User: What surface does this nanobody cover on its target, a DUF5626 family protein from Lactiplantibacillus?

Target: MCSFTCKARATTHTYSVSEANYSWSASYKVKVVKNKIVKISNVKLHSFTGKIIGYSTAHNAKKATLTIVKSYKIVRTRIRLIATFSHGSLHVKAS

Starting nanobody: QVQLQESGGGLVQPGGSLRLSCAASGTSSSSPAMGWYRQAPGKERELVASIFRYYPPRYAESVEGRFTISRDNVKNTLYLQMNSLKPEDTAMYYCRDFKYFSWGQGTQVTVSS

Structure prediction before any mutation:
């Protein structure tokens, strides 16, 4: 039997996800409990070109996504800042 | 996290100049994007100038030609040179990092007529 001092404490982490480029920057926090994503919080956004007209977040146990909708001139674009949790680490991608 | 500390504000006559500084600490690398905001009493905080790495700076129309943003990557310090100051420039000025979305505590600029 493991002692009570070796439990649970090591299984909760909060990660910061951020990305910046010439057009936009964004960040959010991802809470991971027992190797599962449980919460997205603290969403922050900035647009250097055009306007942000909306955003949404979604997650499952392994993947967090921030979706941003920008309007630049007459064009609307959708940006995703994706964090994927695997093998104890978080991998970040923008598309 | 990054921590930001502004300095260089003060009282100045119309037509005068001030240089604001923003020292950044708490990370080993410079943020790719930083900016200056200001907030006058009773108004919303507005972006005055921003800089992204190696691209030309951007300015609000109200300050273009009078203000210059720059940065020193060795000292990890952001600057705002403010020339030809007007009473309308009176505000609390804030530094912001756009990667970590941190704010400084602000430095007061007062342009008295």
């Amino acid at each position: 039997m493991c002692s009570f001092t070796c439990k649970a404490r090591a299984t909760t982490h909060t990660y910061s996800v951020s990305e910046a480029n010439y057009s936009w920057s964004a960040s959010y926090k991802v809470k991971v409990v027992k190797n599962k994503i449980v919460k997205i919080s603290n969403v922050k956004l900035h647009s250097f070109t055009g306007k942000i007209i909306g955003y949404s977040t979604a997650h499952n146990a392994k993947k967090a996504t921030l979706t941003i909708v920008k309007s630049y001139k007459i064009v609307r674009t959708r940006i995703r800042l994706i964090a994927t949790f695997s093998h104890g680490s978080l991998h970040v991608k923008a598309s | 996290q990054v921590q930001l500390q502004e300095s260089g504000g003060g009282l100045v006559q119309p037509g005068g100049s001030l240089r604001l500084s923003c020292a950044a600490s708490g990370t080993s690398s410079s943020s790719p994007a930083m900016g200056w905001y200001r907030q006058a009493p009773g108004k919303e905080r507005e972006l005055v100038a921003s800089i992204f790495r190696y691209y030309p700076p951007r300015y609000a129309e109200s300050v273009e030609g009078r203000f210059t943003i720059s940065r020193d990557n060795v000292k990890n310090t952001l600057y705002l040179q403010m020339n030809s100051l007007k009473p309308e420039d009176t505000a609390m000025y804030y530094c912001r990092d756009f990667k970590y979305f941190s704010w400084g505590q602000g430095t007061q600029v007062t342009v008295s007529s």

Model: It covers several strands and two loop aromatics, the target's Tyr22 and Phe48. In the binder's CDR2, Phe52, Tyr55 and Arg58 gather around Tyr22, while Arg58, CDR1's Ala33 and CDR3's Phe98 meet Phe48. Binder Phe101, also in CDR3, lies across the target's strands at Ser25 to Ser27 and Lys44 to His46.

Numbering is sequential along each chain, not by an antibody scheme. All structures and changes in binding here are computed, not measured.

User: Does the F52M/F101A mutant lose or gain affinity relative to the starting nanobody?

Model: It is predicted to lose affinity, so the start remains the running best. Binder Phe52 rests on the target's Ala20, Asn21 and Tyr22, and Phe101 spans the strands. The mutant has no reliable pose. Losing either ring could cost packing, but their effects can't be separated.

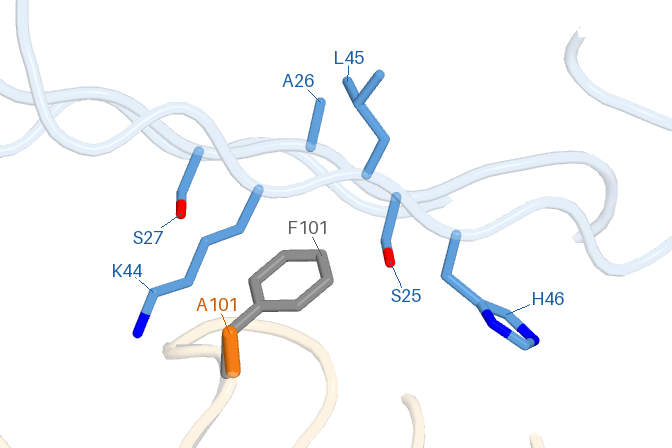
F101A overlaid on the earlier pose, with the old side chain gray, the new one orange, and target Ser25 to Ser27 and Lys44 to His46 blue. Each close-up shows one of several predicted models, with close polar atoms joined by dashes; a bond that most other predictions lack is treated as absent in the text.

User: R58V/F101Q: keep or toss, binding-wise?

Model: Toss; predicted binding worsens. Binder Arg58 hydrogen-bonds to the target's Tyr22 and the backbone of Phe48, which valine's side chain cannot do. Glutamine meanwhile replaces a flat hydrophobic ring with a flexible polar group. Either may hurt, and the new contacts are uncertain.

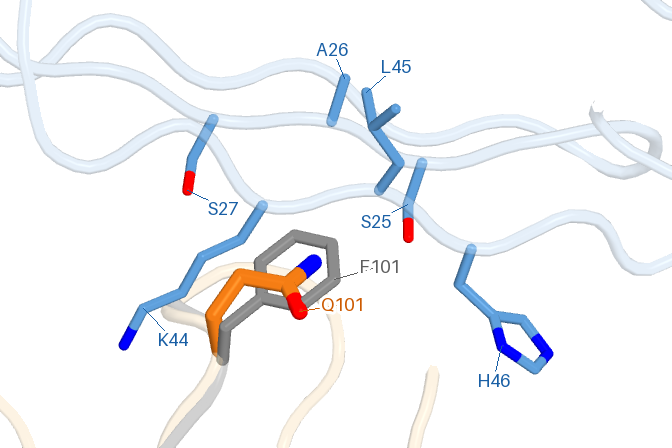
F101Q overlaid on the earlier pose, beside target Ser25 to Ser27 and Lys44 to His46.

User: Does R58V alone represent an improvement in binding?

Model: No, a predicted regression, even with binder Phe101 intact. Arg58 both hydrogen-bonds to and lies against the target's Tyr22 and Phe48. The mutant can't be placed with confidence, but valine probably lacks the reach and polarity for that job.

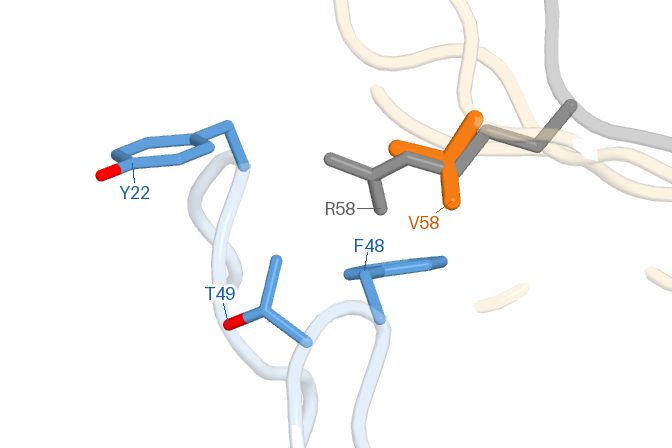
R58V with target Tyr22, Phe48 and Thr49.

User: Should R58F be considered a gain-of-binding mutant?

Model: No, it loses binding in the prediction, and no clear pose emerges. A ring might seem suited to the target's Tyr22 and Phe48, but like valine it gives up arginine's hydrogen bonds. Hydrophobic bulk alone appears insufficient here.

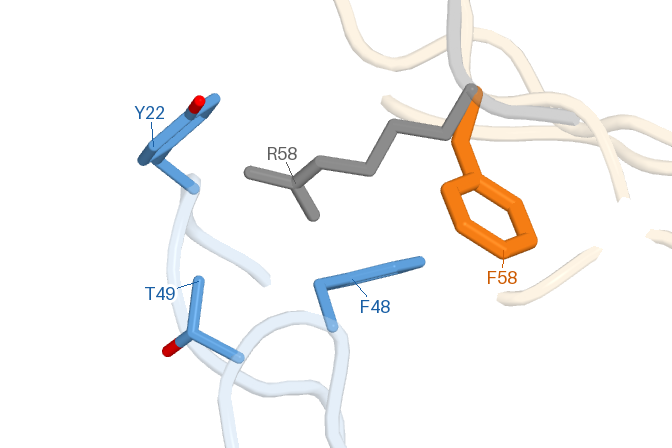
R58F overlaid on the earlier pose, near target Tyr22, Phe48 and Thr49.

User: Tell me whether A33F/F52H gains or loses affinity for the target.

Model: It is expected to lose affinity. Binder Ala33 sits against target Phe48, where a whole ring might crowd the interface, and histidine offers target Ala20 to Tyr22 a smaller, more polar face than Phe52 does. Without a dependable pose, both explanations are tentative.

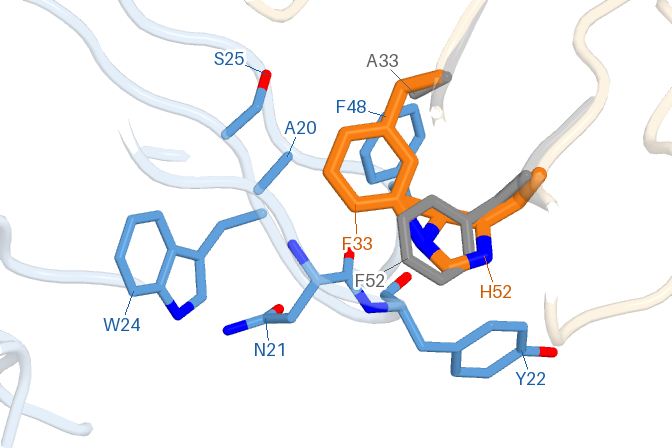
A33F/F52H among target Ala20, Asn21, Tyr22, Trp24, Ser25 and Phe48.

User: Does F52Y/Y55I lose or gain affinity relative to the running best?

Model: It loses predicted affinity. Both original binder rings touch target Tyr22. The substitutions add a hydroxyl to one and replace the other with a branched aliphatic group, which may disturb their shared fit, though the resulting arrangement is unresolved.

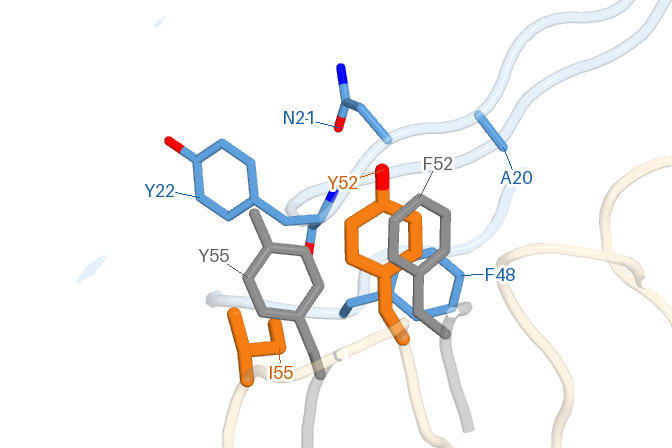
F52Y/Y55I with target Ala20, Asn21, Tyr22 and Phe48.

User: F52H by itself: keep or toss?

Model: Toss; computed binding worsens, this time with binder Ala33 unchanged. Histidine's contacts can't be assigned reliably, but the loss suggests that target Ala20, Asn21 and Tyr22 are better matched by phenylalanine's larger nonpolar ring.

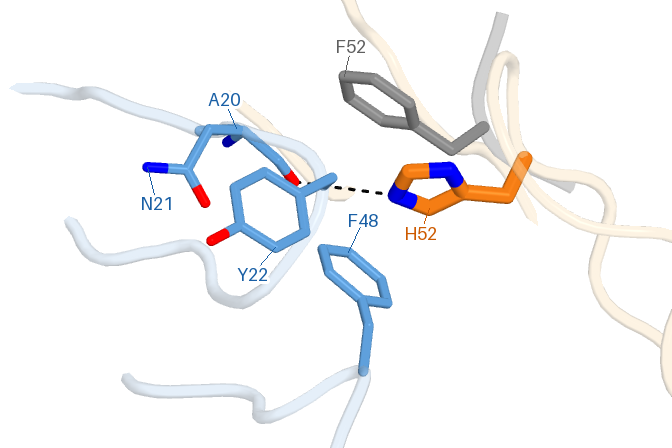
F52H beside target Ala20, Asn21, Tyr22 and Phe48.

User: Does K99Y improve binding to the target?

Model: Yes, it is a predicted improvement and becomes the running best. In the binder's CDR3, Lys99 only grazes target Ser18 and Ser27. Tyr99 settles against target Ser18 and Glu19 and makes a backbone hydrogen bond to Ser18. The stiffer, broader side chain plausibly helps seat the loop along this strand.

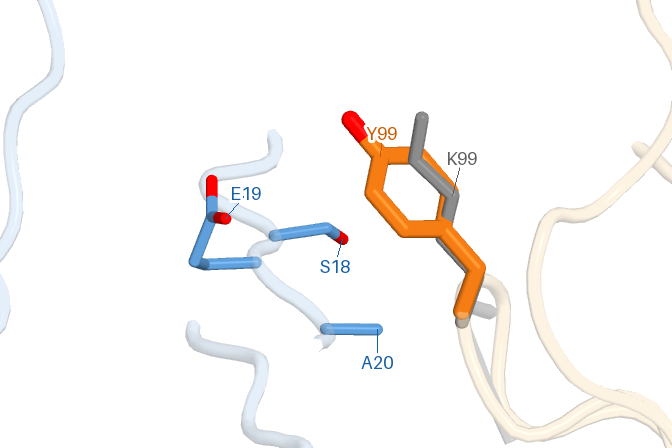
K99Y with target Ser18, Glu19 and Ala20.

User: With Tyr99 carried forward, does S50L/F52Y count as a gain of binding?

Model: No, it is modelled to lose binding, with no trustworthy pose. Binder Ser50 just brushes target Phe48, so leucine could fill a gap or overfill it. Tyrosine at binder position 52 now appears in two losing pairs, which casts suspicion on its hydroxyl without isolating it.

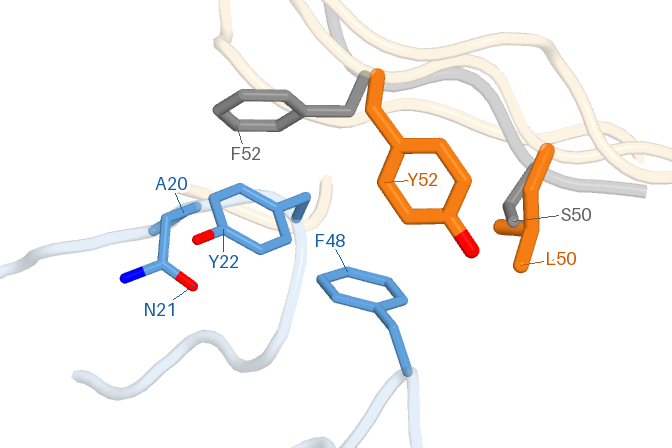
S50L/F52Y near target Ala20, Asn21, Tyr22 and Phe48.

User: Tell me whether S30P/F101W gains or loses affinity.

Model: It gains a great deal of predicted affinity, and both substitutions enter the running best. Binder Trp101 covers the same strand residues as Phe101 and adds a hydrogen bond to target Ser27; its indole offers a wider face and an NH donor. Elsewhere, binder Ser50 now packs against target Phe48, and binder Pro56 makes a backbone hydrogen bond to target Tyr22.

Neither serine nor proline at CDR1 position 30 keeps a steady target contact. Tryptophan is the likelier contributor, but proline could help by stiffening its loop.

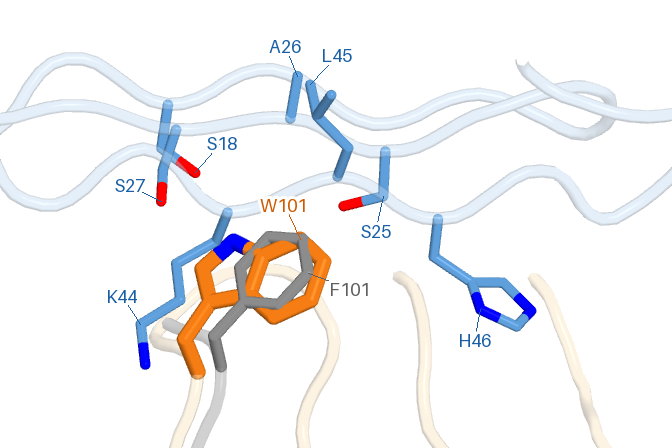
F101W with target Ser18, Ser25 to Ser27 and Lys44 to His46.

User: Relative to that running best, does Y55L/R58Y lose or gain affinity?

Model: It loses heavily in the prediction. Binder Tyr55 and Arg58 both lean on target Tyr22, and here Arg58 also bonds to that residue's backbone and touches target Phe48. The mutant's placement is uncertain. The loss fits the earlier arginine replacements, though leucine may share the blame.

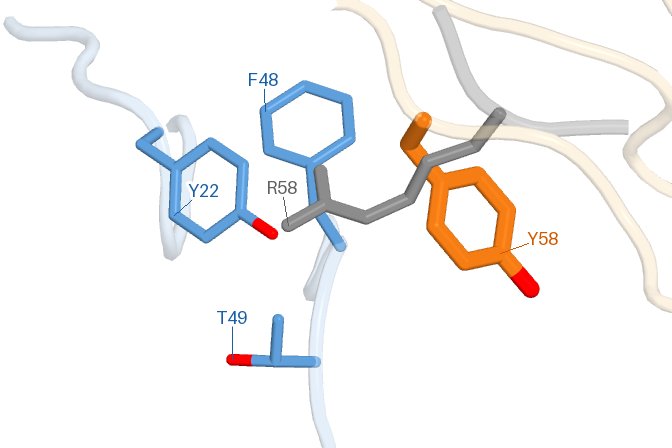
R58Y beside target Tyr22, Phe48 and Thr49.

User: S50R/Y99L: keep or toss?

Model: Toss; predicted binding worsens sharply, leaving no convincing pose. Arginine brings bulk and charge where the binder's small Ser50 meets target Phe48, while leucine removes the ring lying on target Ser18 and Glu19. Crowding, lost packing or both could be responsible.

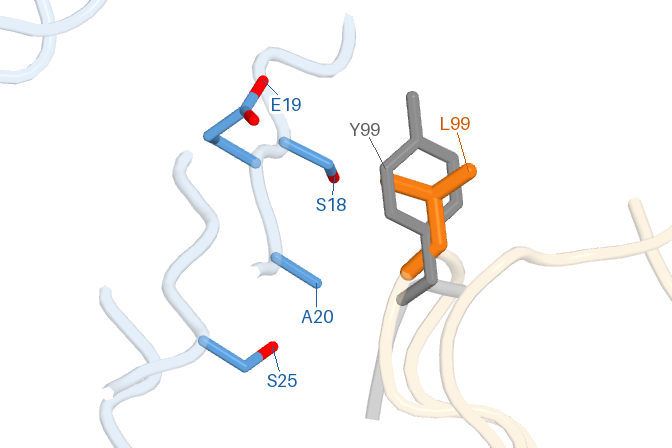
Y99L with target Ser18, Glu19, Ala20 and Ser25.

User: Does Y99R/W101F represent an improvement?

Model: No, a large predicted regression. The binder trades its ring on target Ser18 and Glu19 for a flexible cation, and loses the donor for target Ser27. The new contacts are unknown, but chemically this resembles returning both positions to their starting state.

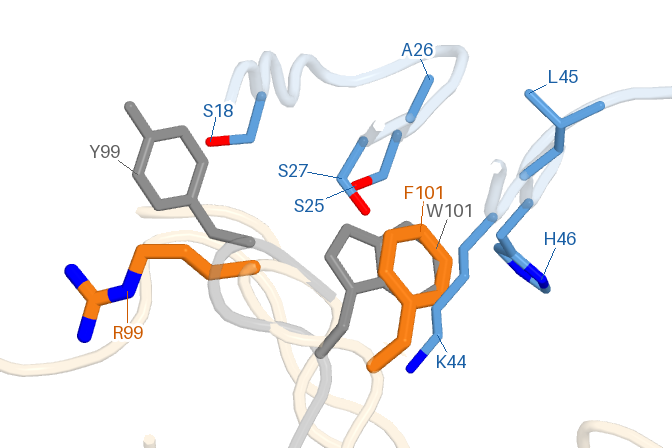
Y99R/W101F near target Ser18, Ser25 to Ser27 and Lys44 to His46.

User: Should F52I/P56L be considered a gain-of-binding mutant?

Model: No, it is computed to lose binding. Binder Ile52 keeps target Asn21 and reaches Phe48, but gives up Ala20 and Tyr22. Binder Leu56 has no lasting contact, so Pro56's backbone hydrogen bond to target Tyr22 is gone, perhaps because proline shapes the loop. Binder Arg58 picks up a hydrogen bond to Tyr22, apparently too little to compensate.

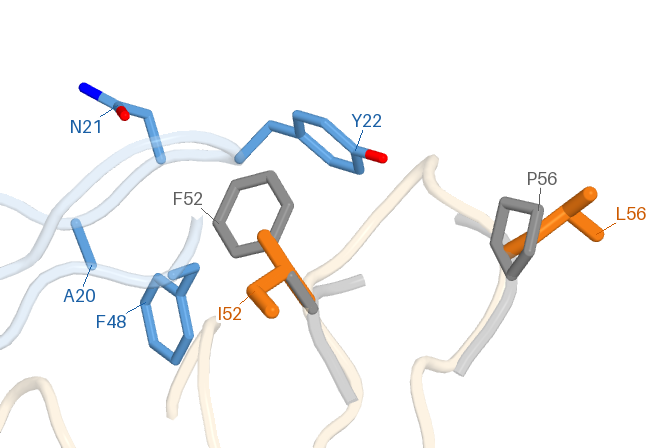
F52I/P56L with target Ala20, Asn21, Tyr22 and Phe48.

User: Tell me whether R58K/F98A gains or loses affinity.

Model: It is predicted to lose a lot of affinity, and its binding mode is unclear. Lysine keeps the charge of binder Arg58 but not the flat guanidinium group, which suits aromatics such as target Tyr22. Alanine strips away the Phe98 ring that rests on target His46 and Phe48, and might also loosen its backbone hydrogen bond to target Ser25. Either substitution could dominate.

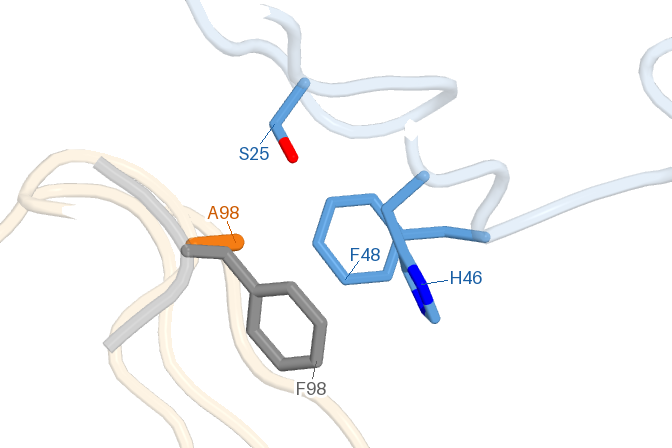
F98A beside target Ser25, His46 and Phe48.

User: Does A33V/Y55M lose or gain affinity relative to the running best?

Model: It gains predicted affinity, and both substitutions carry forward. In the preceding design, binder Ala33 only skims target Ala20 and Phe48; Val33 packs against both, and Asn21 too, suggesting that it fills a small gap. Binder Met55 touches target Tyr22 just as tyrosine does. The contacts point toward valine, but the gain belongs to the pair.

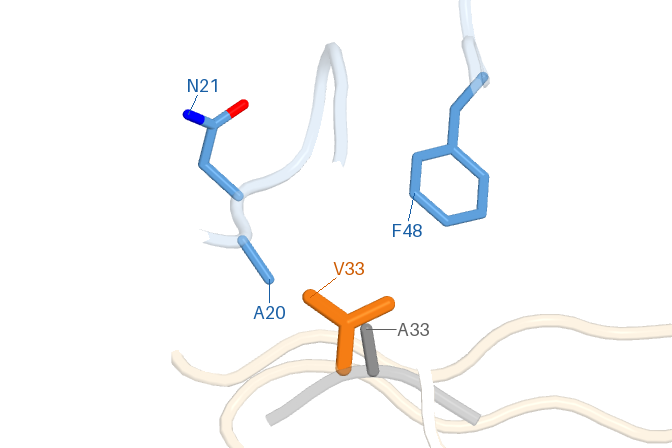
A33V with target Ala20, Asn21 and Phe48.

User: W101F: keep or toss, binding-wise?

Model: Toss; modelled binding worsens. Binder Phe101 still covers target Ser25 to Ser27, Lys44 and Leu45, but loses the His46 contact and the Ser27 hydrogen bond. This single substitution shows that tryptophan contributes in its own right, probably through its extra reach and its donor.

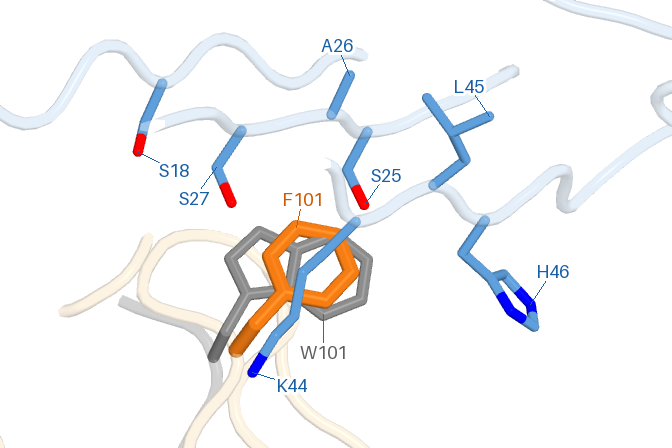
W101F with target Ser18, Ser25 to Ser27 and Lys44 to His46.

User: Which design is best overall?

Model: The one carrying S30P/A33V/Y55M/K99Y/F101W. It is predicted to bind far better than the start, with a confidently modelled interface.

Final sequence: QVQLQESGGGLVQPGGSLRLSCAASGTSSPSPVMGWYRQAPGKERELVASIFRYMPPRYAESVEGRFTISRDNVKNTLYLQMNSLKPEDTAMYYCRDFYYWSWGQGTQVTVSS

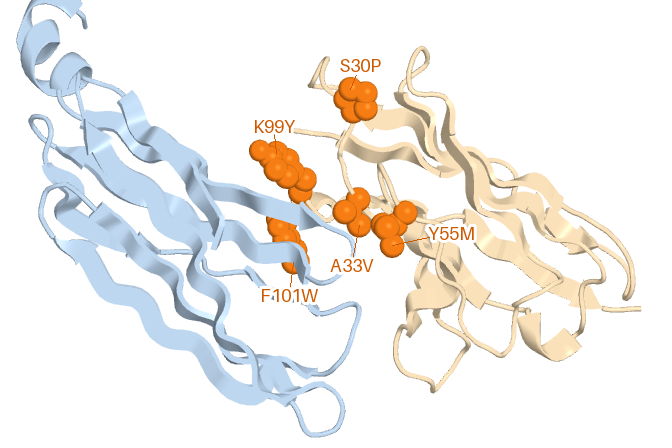
The whole final complex, with the target pale blue, the binder pale orange and side chains that differ from the start as orange spheres.

User: What does this target want from a binder?

Model: Along the strands, the predictions favor broad aromatics in CDR3. Binder Trp101 spans the strands and bonds to target Ser27, while binder Tyr99 covers target Ser18 to Ala20; single substitutions support both. Binder Phe98 on target His46 and Phe48 also looks worth keeping, though it is only changed in a pair.

Around the target's Tyr22 and Phe48, they favor binder Arg58, which combines packing with hydrogen bonds, and the nonpolar ring of binder Phe52. Modest side chains complete this patch: the binder's Val33, Ser50 and framework Leu47 meet Phe48, and its Met55 meets Tyr22. The separate benefits of binder Val33, Met55 and Pro30 remain unknown.

In the binder, the predictions argue against valine or phenylalanine at 58, histidine at 52, and shrinking Trp101 or returning to Lys99. More tentatively, since the evidence comes from pairs, they discourage other replacements at 52 and 58, a large ring at 33, bulk at 50 and the loss of Pro56.